Scientist: My target is a polyketide cyclase from Bacillales, possibly one domain of a longer protein, and the binder is a nanobody. The site poses a mixed problem. Its floor is greasy, with V53, A57, Y60, V128, F131 and M132, but its rim is polar, with Q33, D52 and E94. A binder has to cover the grease without stranding its own polar groups. Both chains are numbered straight through.
Target sequence: MNGKEIYQVWMNAWNKDISILHDITDENCTVHQAKTEGKDSDSTKGVKALMDVVESAKYYFENVQMSPVVQPIAEGDYVSARWNFKGSYNGNMEGARAEKGKHVSFDGTDIFRIKNGKIKDYWVSSDVIDFMNQLEAF
Starting nanobody: QVQLQESGGGLVQAGGSLRLSCAGSGRSISDMVMAWFRQAPGKEREFVSSILSDGGSTVYRDSVKGRFTIARDNAANAVYLQMNSLKPEDTAVYYCAAFSIMTFKFYWGQGTQVTVSS

The two are predicted to dock like this:
């Protein structure tokens, strides 16, 4: 499966069925943080790492829809897109002052590294200022 | 997983100052939104201040604005809360919190007691 096809499955995992991530995720897949210290950690790997991204977001939002703003661009082993996240805030974020039911929409960009037709690495950056303003968080 | 540990709480007279520290370990906080919350006895935990990963975007609860200053030092993997002109109503357990927008995970410290006597 090429990078663009994998990106479509990623969107479908968000929008339809998270279990399809089992089909496209390497057993050692890593979700990367901005800086990882060289210490041993309890970092989750494989499909659970990607499922945790989706599930953690859905803990705070209902009716989540992900869509491309910039269609996936693939080069070599990498695929990247700019996405839009839409959802309804469910009130679960401590410190956020937005009311339950507030509709949010914010953008971000992600990059996958693909190896042997499966996701091996994931990086994401979100428009965090926009996100926080909409939730009146912080 | 990031572990957060607060320090610097204590007893202080009204009008005084304290500086709270929050040390992160196990993982870098440089890509996280860092925040302080507080909880007074019998009340719900409330937001105090936050600072975005860029270090320049800060938010304060209205009742502390102008008196408290949040800062971060990513090289030290730490965040701070300078509390000036303290009032008895600032008495609470203060909690450090981190939020990863990338994974939508929220992490909490154990809290440090601040007591402001009149």
């Amino acid at each position: 499966m090429n990078g663009k096809e994998i990106y479509q499955v990623w969107m479908n995992a968000w929008n339809k069925d998270i279990s399809i991530l089992h089909d496209i995720t390497d057993e050692n897949c890593t979700v990367h943080q901005a800086k990882t210290e060289g210490k041993d950690s309890d970092s989750t790997k494989g499909v659970k790492a990607l499922m945790d991204v989706v599930e953690s977001a859905k803990y705070y939002f209902e009716n989540v829809q992900m869509s491309p703003v910039v269609q996936p661009i693939a080069e070599g082993d990498y695929v990247s897109a700019r996405w839009n996240f839409k959802g309804s805030y469910n009130g679960n974020m401590e410190g956020a002052r937005a009311e339950k039911g507030k509709h949010v929409s914010f953008d971000g960009t992600d990059i996958f590294r693909i190896k042997n037709g499966k996701i091996k690495d994931y990086w994401v950056s979100s428009d965090v200022i926009d996100f926080m303003n909409q939730l009146e968080a912080f | 997983q990031v572990q957060l540990q607060e320090s610097g709480g204590g007893l202080v007279q009204a009008g005084g100052s304290l500086r709270l520290s929050c040390a992160g370990s196990g993982r870098s906080i440089s890509d996280m939104v860092m925040a302080w919350f507080r909880q007074a006895p019998g009340k719900e935990r409330e937001f105090v201040s936050s600072i975005l990963s860029d270090g320049g975007s800060t938010v304060y609860r209205d009742s502390v604005k102008g008196r408290f200053t949040i800062a971060r030092d990513n090289a030290a993997n730490a965040v701070y809360l300078q509390m000036n002109s303290l009032k008895p109503e600032d008495t609470a357990v203060y909690y450090c919190a981190a939020f990863s927008i990338m994974t939508f995970k929220f992490y909490w410290g154990q809290g440090t007691q601040v007591t402001v006597s009149s």

Colleague: Keep in mind that every structure and binding effect here, however plausible, is computed; none is measured. The starting design also has no dependable modelled pose, so its contacts can't be read yet.

Scientist: Then take S57→D in the binder's CDR2 with T103→V and F104→N in CDR3. The old contacts are unknown. Is this likely to hurt the interaction?

Colleague: Yes, it is predicted to hurt, so the starting design stays the best so far. The new pose is just as unclear, so contacts explain nothing. One possibility is that polar N104 suits a greasy site less well than phenylalanine, but three mutations changed at once.

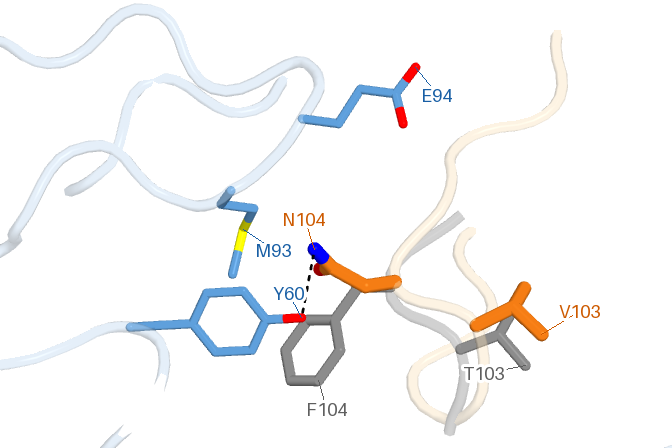
Close-up of F104→N and T103→V, with the old binder laid onto the new pose: old side chains gray, new ones orange, and target residues Y60, M93 and E94 blue. These views use one predicted model apiece and draw its polar contacts as dashes; only those that persist from model to model count as bonds in the text.

Scientist: Next, from the same start, two CDR3 mutations: F99→Y and M102→F. Again I can't say what the old residues touch. Would this design bind better or worse than the best so far?

Colleague: Worse, by prediction, and it isn't kept. Neither new residue can be placed reliably. Y99 adds a polar hydroxyl and F102 a bulky ring; either might be the trouble, and nothing here separates them.

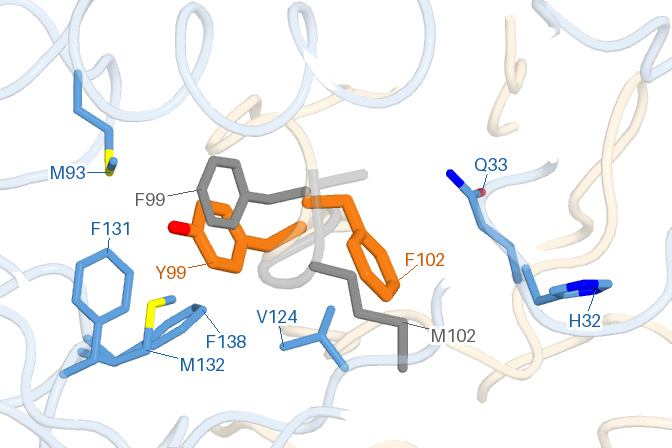
Close-up of F99→Y and M102→F, with target residues including Q33, M93, V124, F131 and M132.

Scientist: What about S50→R and L52→F in CDR2, plus F104→R in CDR3? The old contacts are still unresolved. Does it gain or lose affinity?

Colleague: It is modelled as losing affinity, so the start still stands. There is no clear pose to consult. Two added positive charges, one of them replacing a phenylalanine, could be costly near a greasy surface, but that is only an inference.

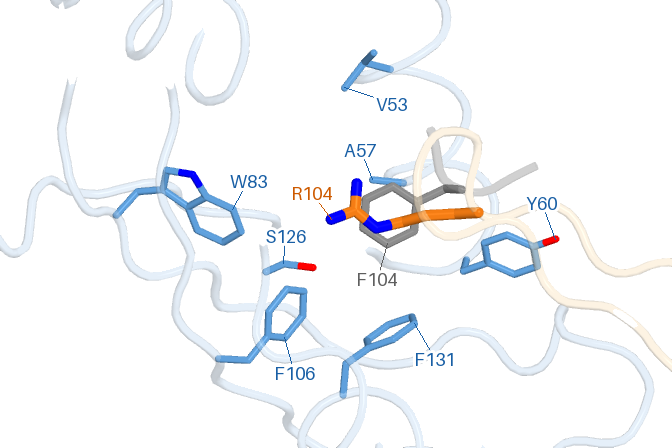
Close-up of F104→R, with target residues including V53, A57, Y60, F106 and F131.

Scientist: Now M102→I and T103→Y, neighbors in CDR3, with the old contacts unknown as before. What would you expect them to do to the strength of binding?

Colleague: Probably strengthen it, so this becomes the best design so far. The model now places both residues: I102 lies against the target's Q33, V53 and V124, and Y103 against D52, V53 and S56. A likely reason is that the pair offers more greasy and aromatic surface to that patch, though their shares can't be separated.

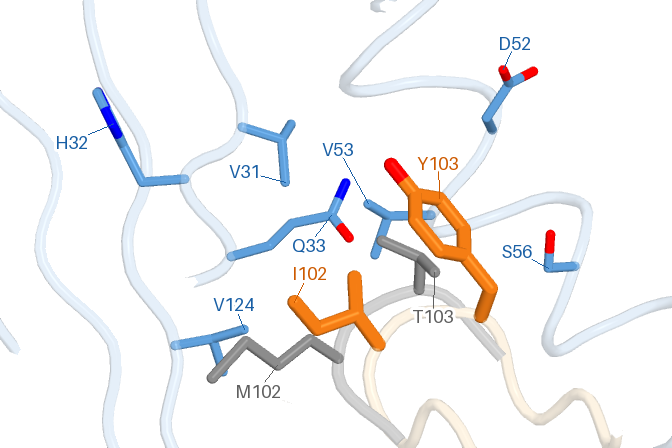
Close-up of T103→Y and M102→I, with target residues including Q33, D52, V53, S56 and V124.

Scientist: With a pose to work from, consider S30→W in CDR1 and I102→N. S30 only grazes the target's A34, while I102 covers Q33, V53 and V124. Help or hurt?

Colleague: Hurt, according to the prediction; the previous design is retained. W30 does settle against A34, and N102's side chain hydrogen-bonds to the backbone of V124. But N102 no longer touches Q33 or V53, and Y103 shifts away from S56 toward V31 and Q33. Swapping a greasy side chain for a polar one may cost more than the new hydrogen bond returns.

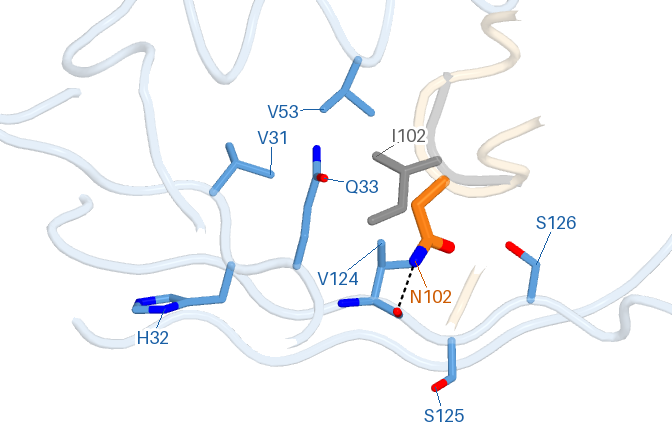
Close-up of I102→N, with target residues including Q33, V53 and V124.

Scientist: Try R27→Y in CDR1 with F99→K and F104→M in CDR3. R27 hydrogen-bonds to Q33. F99 sits on M93, F131 and M132, and F104 is buried among A57, Y60, F61, F85, F106 and F131, all the target's. Does this damage binding?

Colleague: It does, and the predicted loss is large, so the mutations are dropped. The pose is no longer dependable, so no new contacts can be named. Putting a charged lysine where a ring met greasy residues is a plausible cause, but the other two changes may contribute.

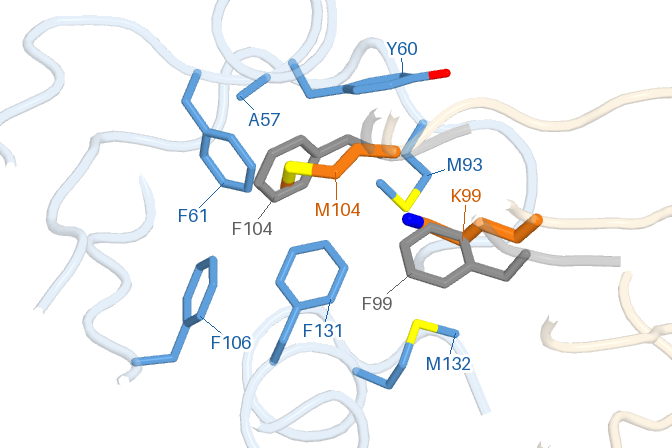
Close-up of F104→M and F99→K, with target residues including A57, Y60, M93, F131 and M132.

Scientist: Then I101→D, I102→V and F104→V, all in CDR3. I101 rests on S126, V128 and F131; I102 and F104 have the contacts already described. Is the interaction likely to suffer?

Colleague: Yes, it is expected to weaken, and the best design so far is unchanged. Again no reliable pose survives. D101 would bring a negative charge close to V128 and F131, and both valines are smaller than what they replace. Any of these could matter.

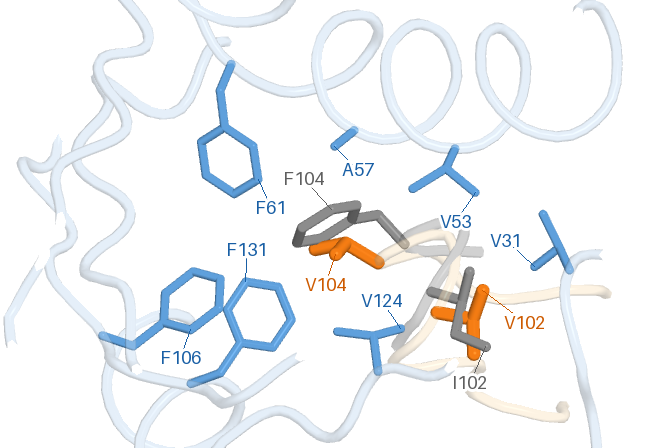
Close-up of F104→V and I102→V, with target residues including V53, A57, F61, V124 and F131.

Scientist: And D31→E in CDR1 with F99→R and F104→Y? D31 lies against A34, and the two phenylalanines fill the greasy areas we covered. Better or worse than the best so far?

Colleague: Much worse, the model suggests, so nothing carries over. The pose is lost here too. R99 puts a positive charge where F99 met M93, F131 and M132, which is a reasonable suspect, though E31 and Y104 can't be cleared.

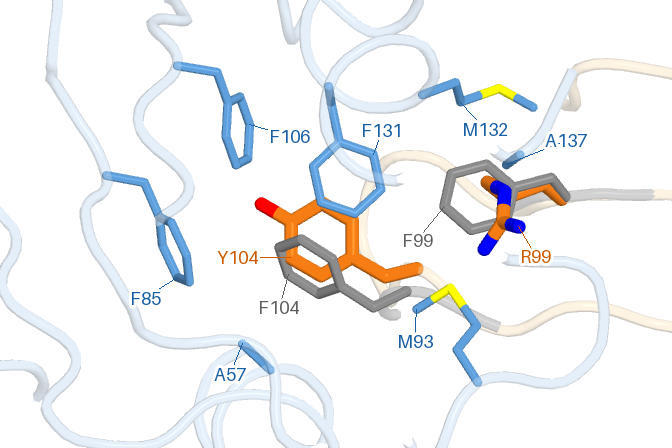
Close-up of F104→Y and F99→R, with the variant laid onto the earlier design's pose; target residues include A57, M93, F106, F131 and M132.

Scientist: Let me move to V33→M in CDR1 and S50→T in CDR2. V33 touches M132, and S50 touches F138. Does affinity rise or fall?

Colleague: It rises, by prediction, and this is the new best design. M33 still meets M132 and now reaches V128 and F138 as well, while T50 stays on F138. The longer, greasy methionine probably covers more of this patch, though threonine's share is unknown.

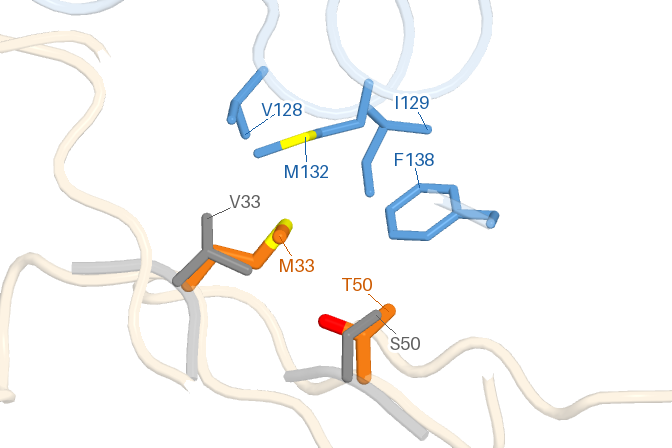
Close-up of V33→M and S50→T, with target residues V128, I129, M132 and F138.

Scientist: Building on that, R27→P and S28→D in CDR1, with F106→L in CDR3. R27 bonds to and lies on Q33. S28 touches A34 and makes a backbone hydrogen bond to T36. The binder's F106 covers M93, G95, M132 and A137. What effect would you expect?

Colleague: Probably a weaker interaction, so we stay with the methionine design. P27 moves to T36, D28 to K35, and L106 just grazes E94. I102 picks up Q33 and V53, apparently without making up the difference. Losing the broad ring at 106 may be part of it, but the CDR1 changes are tangled in.

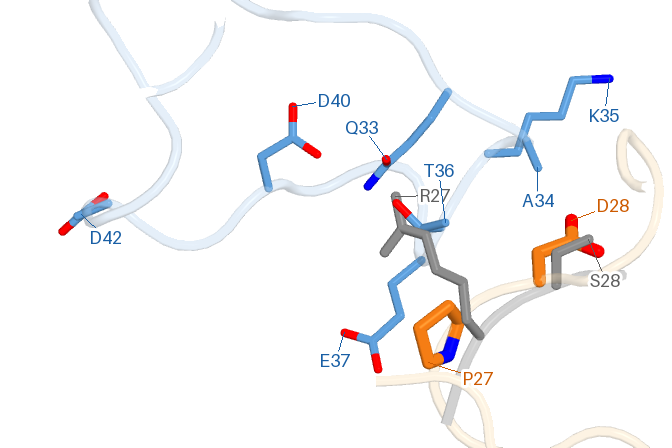
Close-up of R27→P and S28→D, with target residues including Q33, A34, K35 and T36.

Scientist: Now S57→T in CDR2, with I101→S and F104→L in CDR3. S57 has no steady contact. I101 covers S126, V128 and F131, and F104 covers A57, Y60, F61, F106 and F131. Help or hurt?

Colleague: Help, the prediction says, and all three are carried forward. S101 gives up the greasy contacts but makes a backbone hydrogen bond to S126. L104 keeps A57, F106 and F131, T57 still touches nothing steadily, and Y103 gains a backbone hydrogen bond to S56. Leucine at least keeps position 104 greasy; beyond that, the contacts don't show which mutation matters.

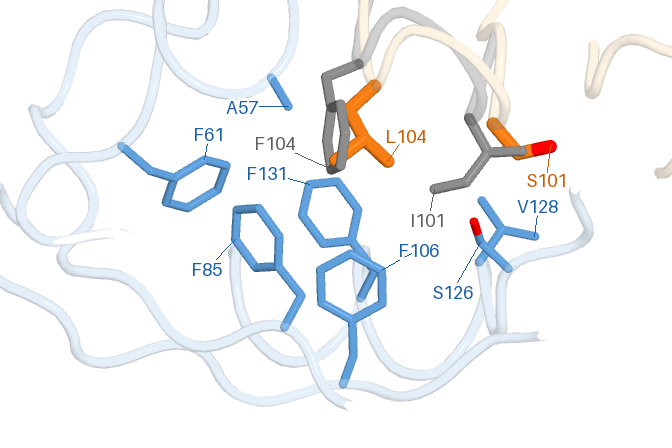
Close-up of F104→L and I101→S, with target residues including A57, F106, S126, V128 and F131.

Scientist: Next, S28→H, F99→Y and S101→Y. S28 brushes A34 and T36, F99 sits on V128, F131 and M132, and S101 has that backbone bond to S126. Does this set damage binding?

Colleague: It does, by prediction, and the best design so far holds. H28 only brushes K35 and E37. Y99 keeps all three partners, so its contacts don't explain the drop. Y101 lies on S125 and loses the bond to S126, which may be part of the cost.

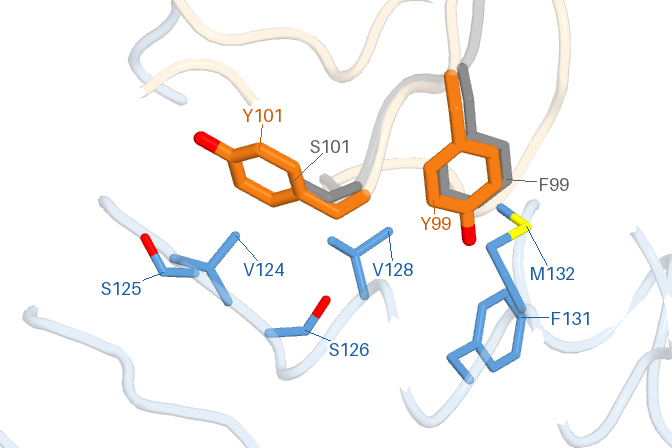
Close-up of F99→Y and S101→Y, with target residues including S125, S126, V128, F131 and M132.

Scientist: How about S30→T, I102→Y and F106→Y? S30 grazes A34, I102 lies on Q33 and V124, and F106 lies on M93 and M132. Is that likely to hurt?

Colleague: Yes, and badly, according to the model; none of it is kept. T30 still grazes A34. Y102 leaves V124 for V31 and V53 while holding Q33. Y106 keeps M132, loses M93, and its side chain hydrogen-bonds to the backbone of A137. Tyrosine's extra size at 102 may fit poorly, but these contacts hardly account for so large a drop.

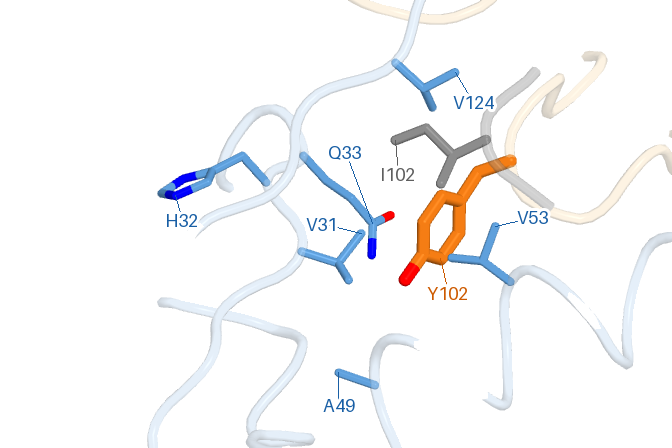
Close-up of I102→Y, with target residues including V31, Q33, V53 and V124.

Scientist: Then G56→I in CDR2, with S100→D and F106→W in CDR3. G56 and S100 have no steady contact, and F106 has M93 and M132. Would it bind better or worse?

Colleague: Better, by prediction, so it takes over as the best design so far. D100 hydrogen-bonds to Q33, replacing R27's lost contacts there. W106 keeps both methionines, and L104 gains packing and a backbone hydrogen bond at Y60. Y103 loses its backbone bond to S56, and I56 touches nothing steadily. The larger aromatic surface at 106 and the new polar bond are both plausible reasons.

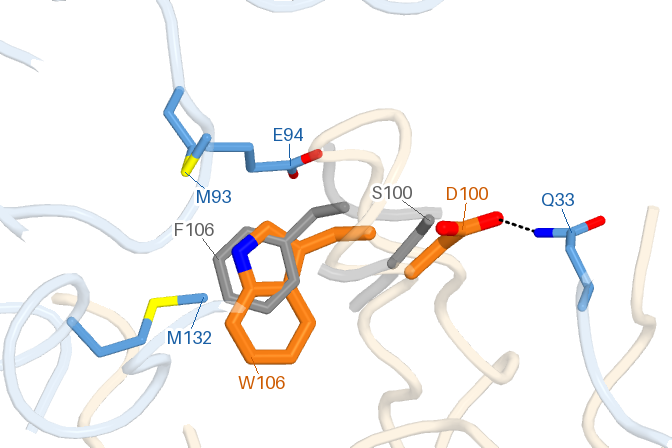
Close-up of F106→W and S100→D, with target residues Q33, M93, E94 and M132.

Scientist: From there, R27→K, S28→Y and Y103→R. R27 brushes Q33, S28 brushes A34 and T36, and Y103 covers D52, V53 and S56. Does it gain or lose affinity?

Colleague: It is predicted to lose affinity, so it is set aside. R103 forms a salt bridge with D42 and keeps V53 and S56, but leaves D52. Y28 moves to K39 and S41, while K27 brushes Q33 and S41. D100 loses its bond to Q33, and L104 its contacts with Y60. The new salt bridge seems not to repay those losses.

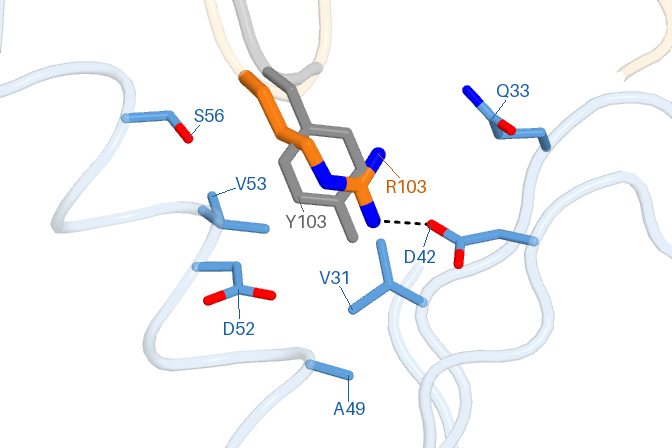
Close-up of Y103→R, with target residues including Q33, D42, D52, V53 and S56.

Scientist: So which design comes out on top?

Colleague: The one with I56, D100 and W106, on top of the earlier gains. It is predicted to bind far better than the start, through an interface modelled with moderate confidence.
Final design: QVQLQESGGGLVQAGGSLRLSCAGSGRSISDMMMAWFRQAPGKEREFVSTILSDGITTVYRDSVKGRFTIARDNAANAVYLQMNSLKPEDTAVYYCAAFDSIYLKWYWGQGTQVTVSS

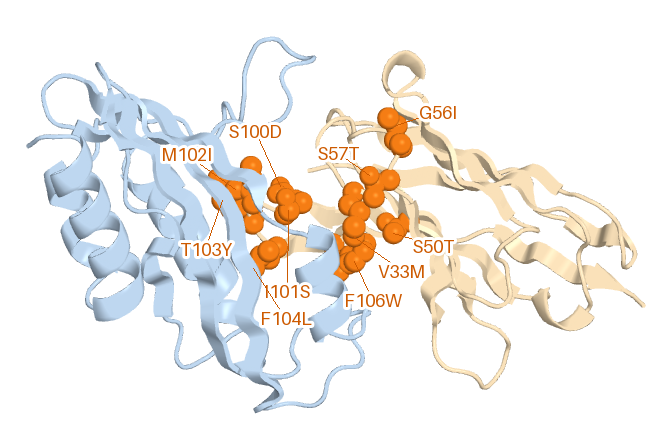
The whole final complex, with the target pale blue, the binder pale orange, and side chains that differ from the start shown as orange spheres.

Scientist: What does this target want from a binder, then?

Colleague: The predictions favor a mostly greasy CDR3 with a few well-placed polar bonds. Keep F99 on M93, V128, F131 and M132: lysine, arginine and tyrosine there all appear only in weaker designs, though always with other changes. At 102, isoleucine against V124 is favored; asparagine, valine and tyrosine came with losses. At 103, tyrosine suits D52, V53 and S56 better than arginine seems to. Position 104 wants a greasy side chain, and leucine is the one replacement that came with a gain. At 106, tryptophan on M93 and M132 looks best, while leucine and tyrosine came with losses.

Scientist: And outside that loop?

Colleague: M33 and T50 cover the patch around M132 and F138, with L52 on I129. For the polar rim, D100 bonds to Q33, D31 to the backbone of A34, and framework R45 pairs with E94. Avoid placing charge against the greasy floor, and be wary of changing R27 or S28, since every such attempt came with a predicted loss. Most mutations arrived in groups, so treat each of these preferences as a lead to test singly.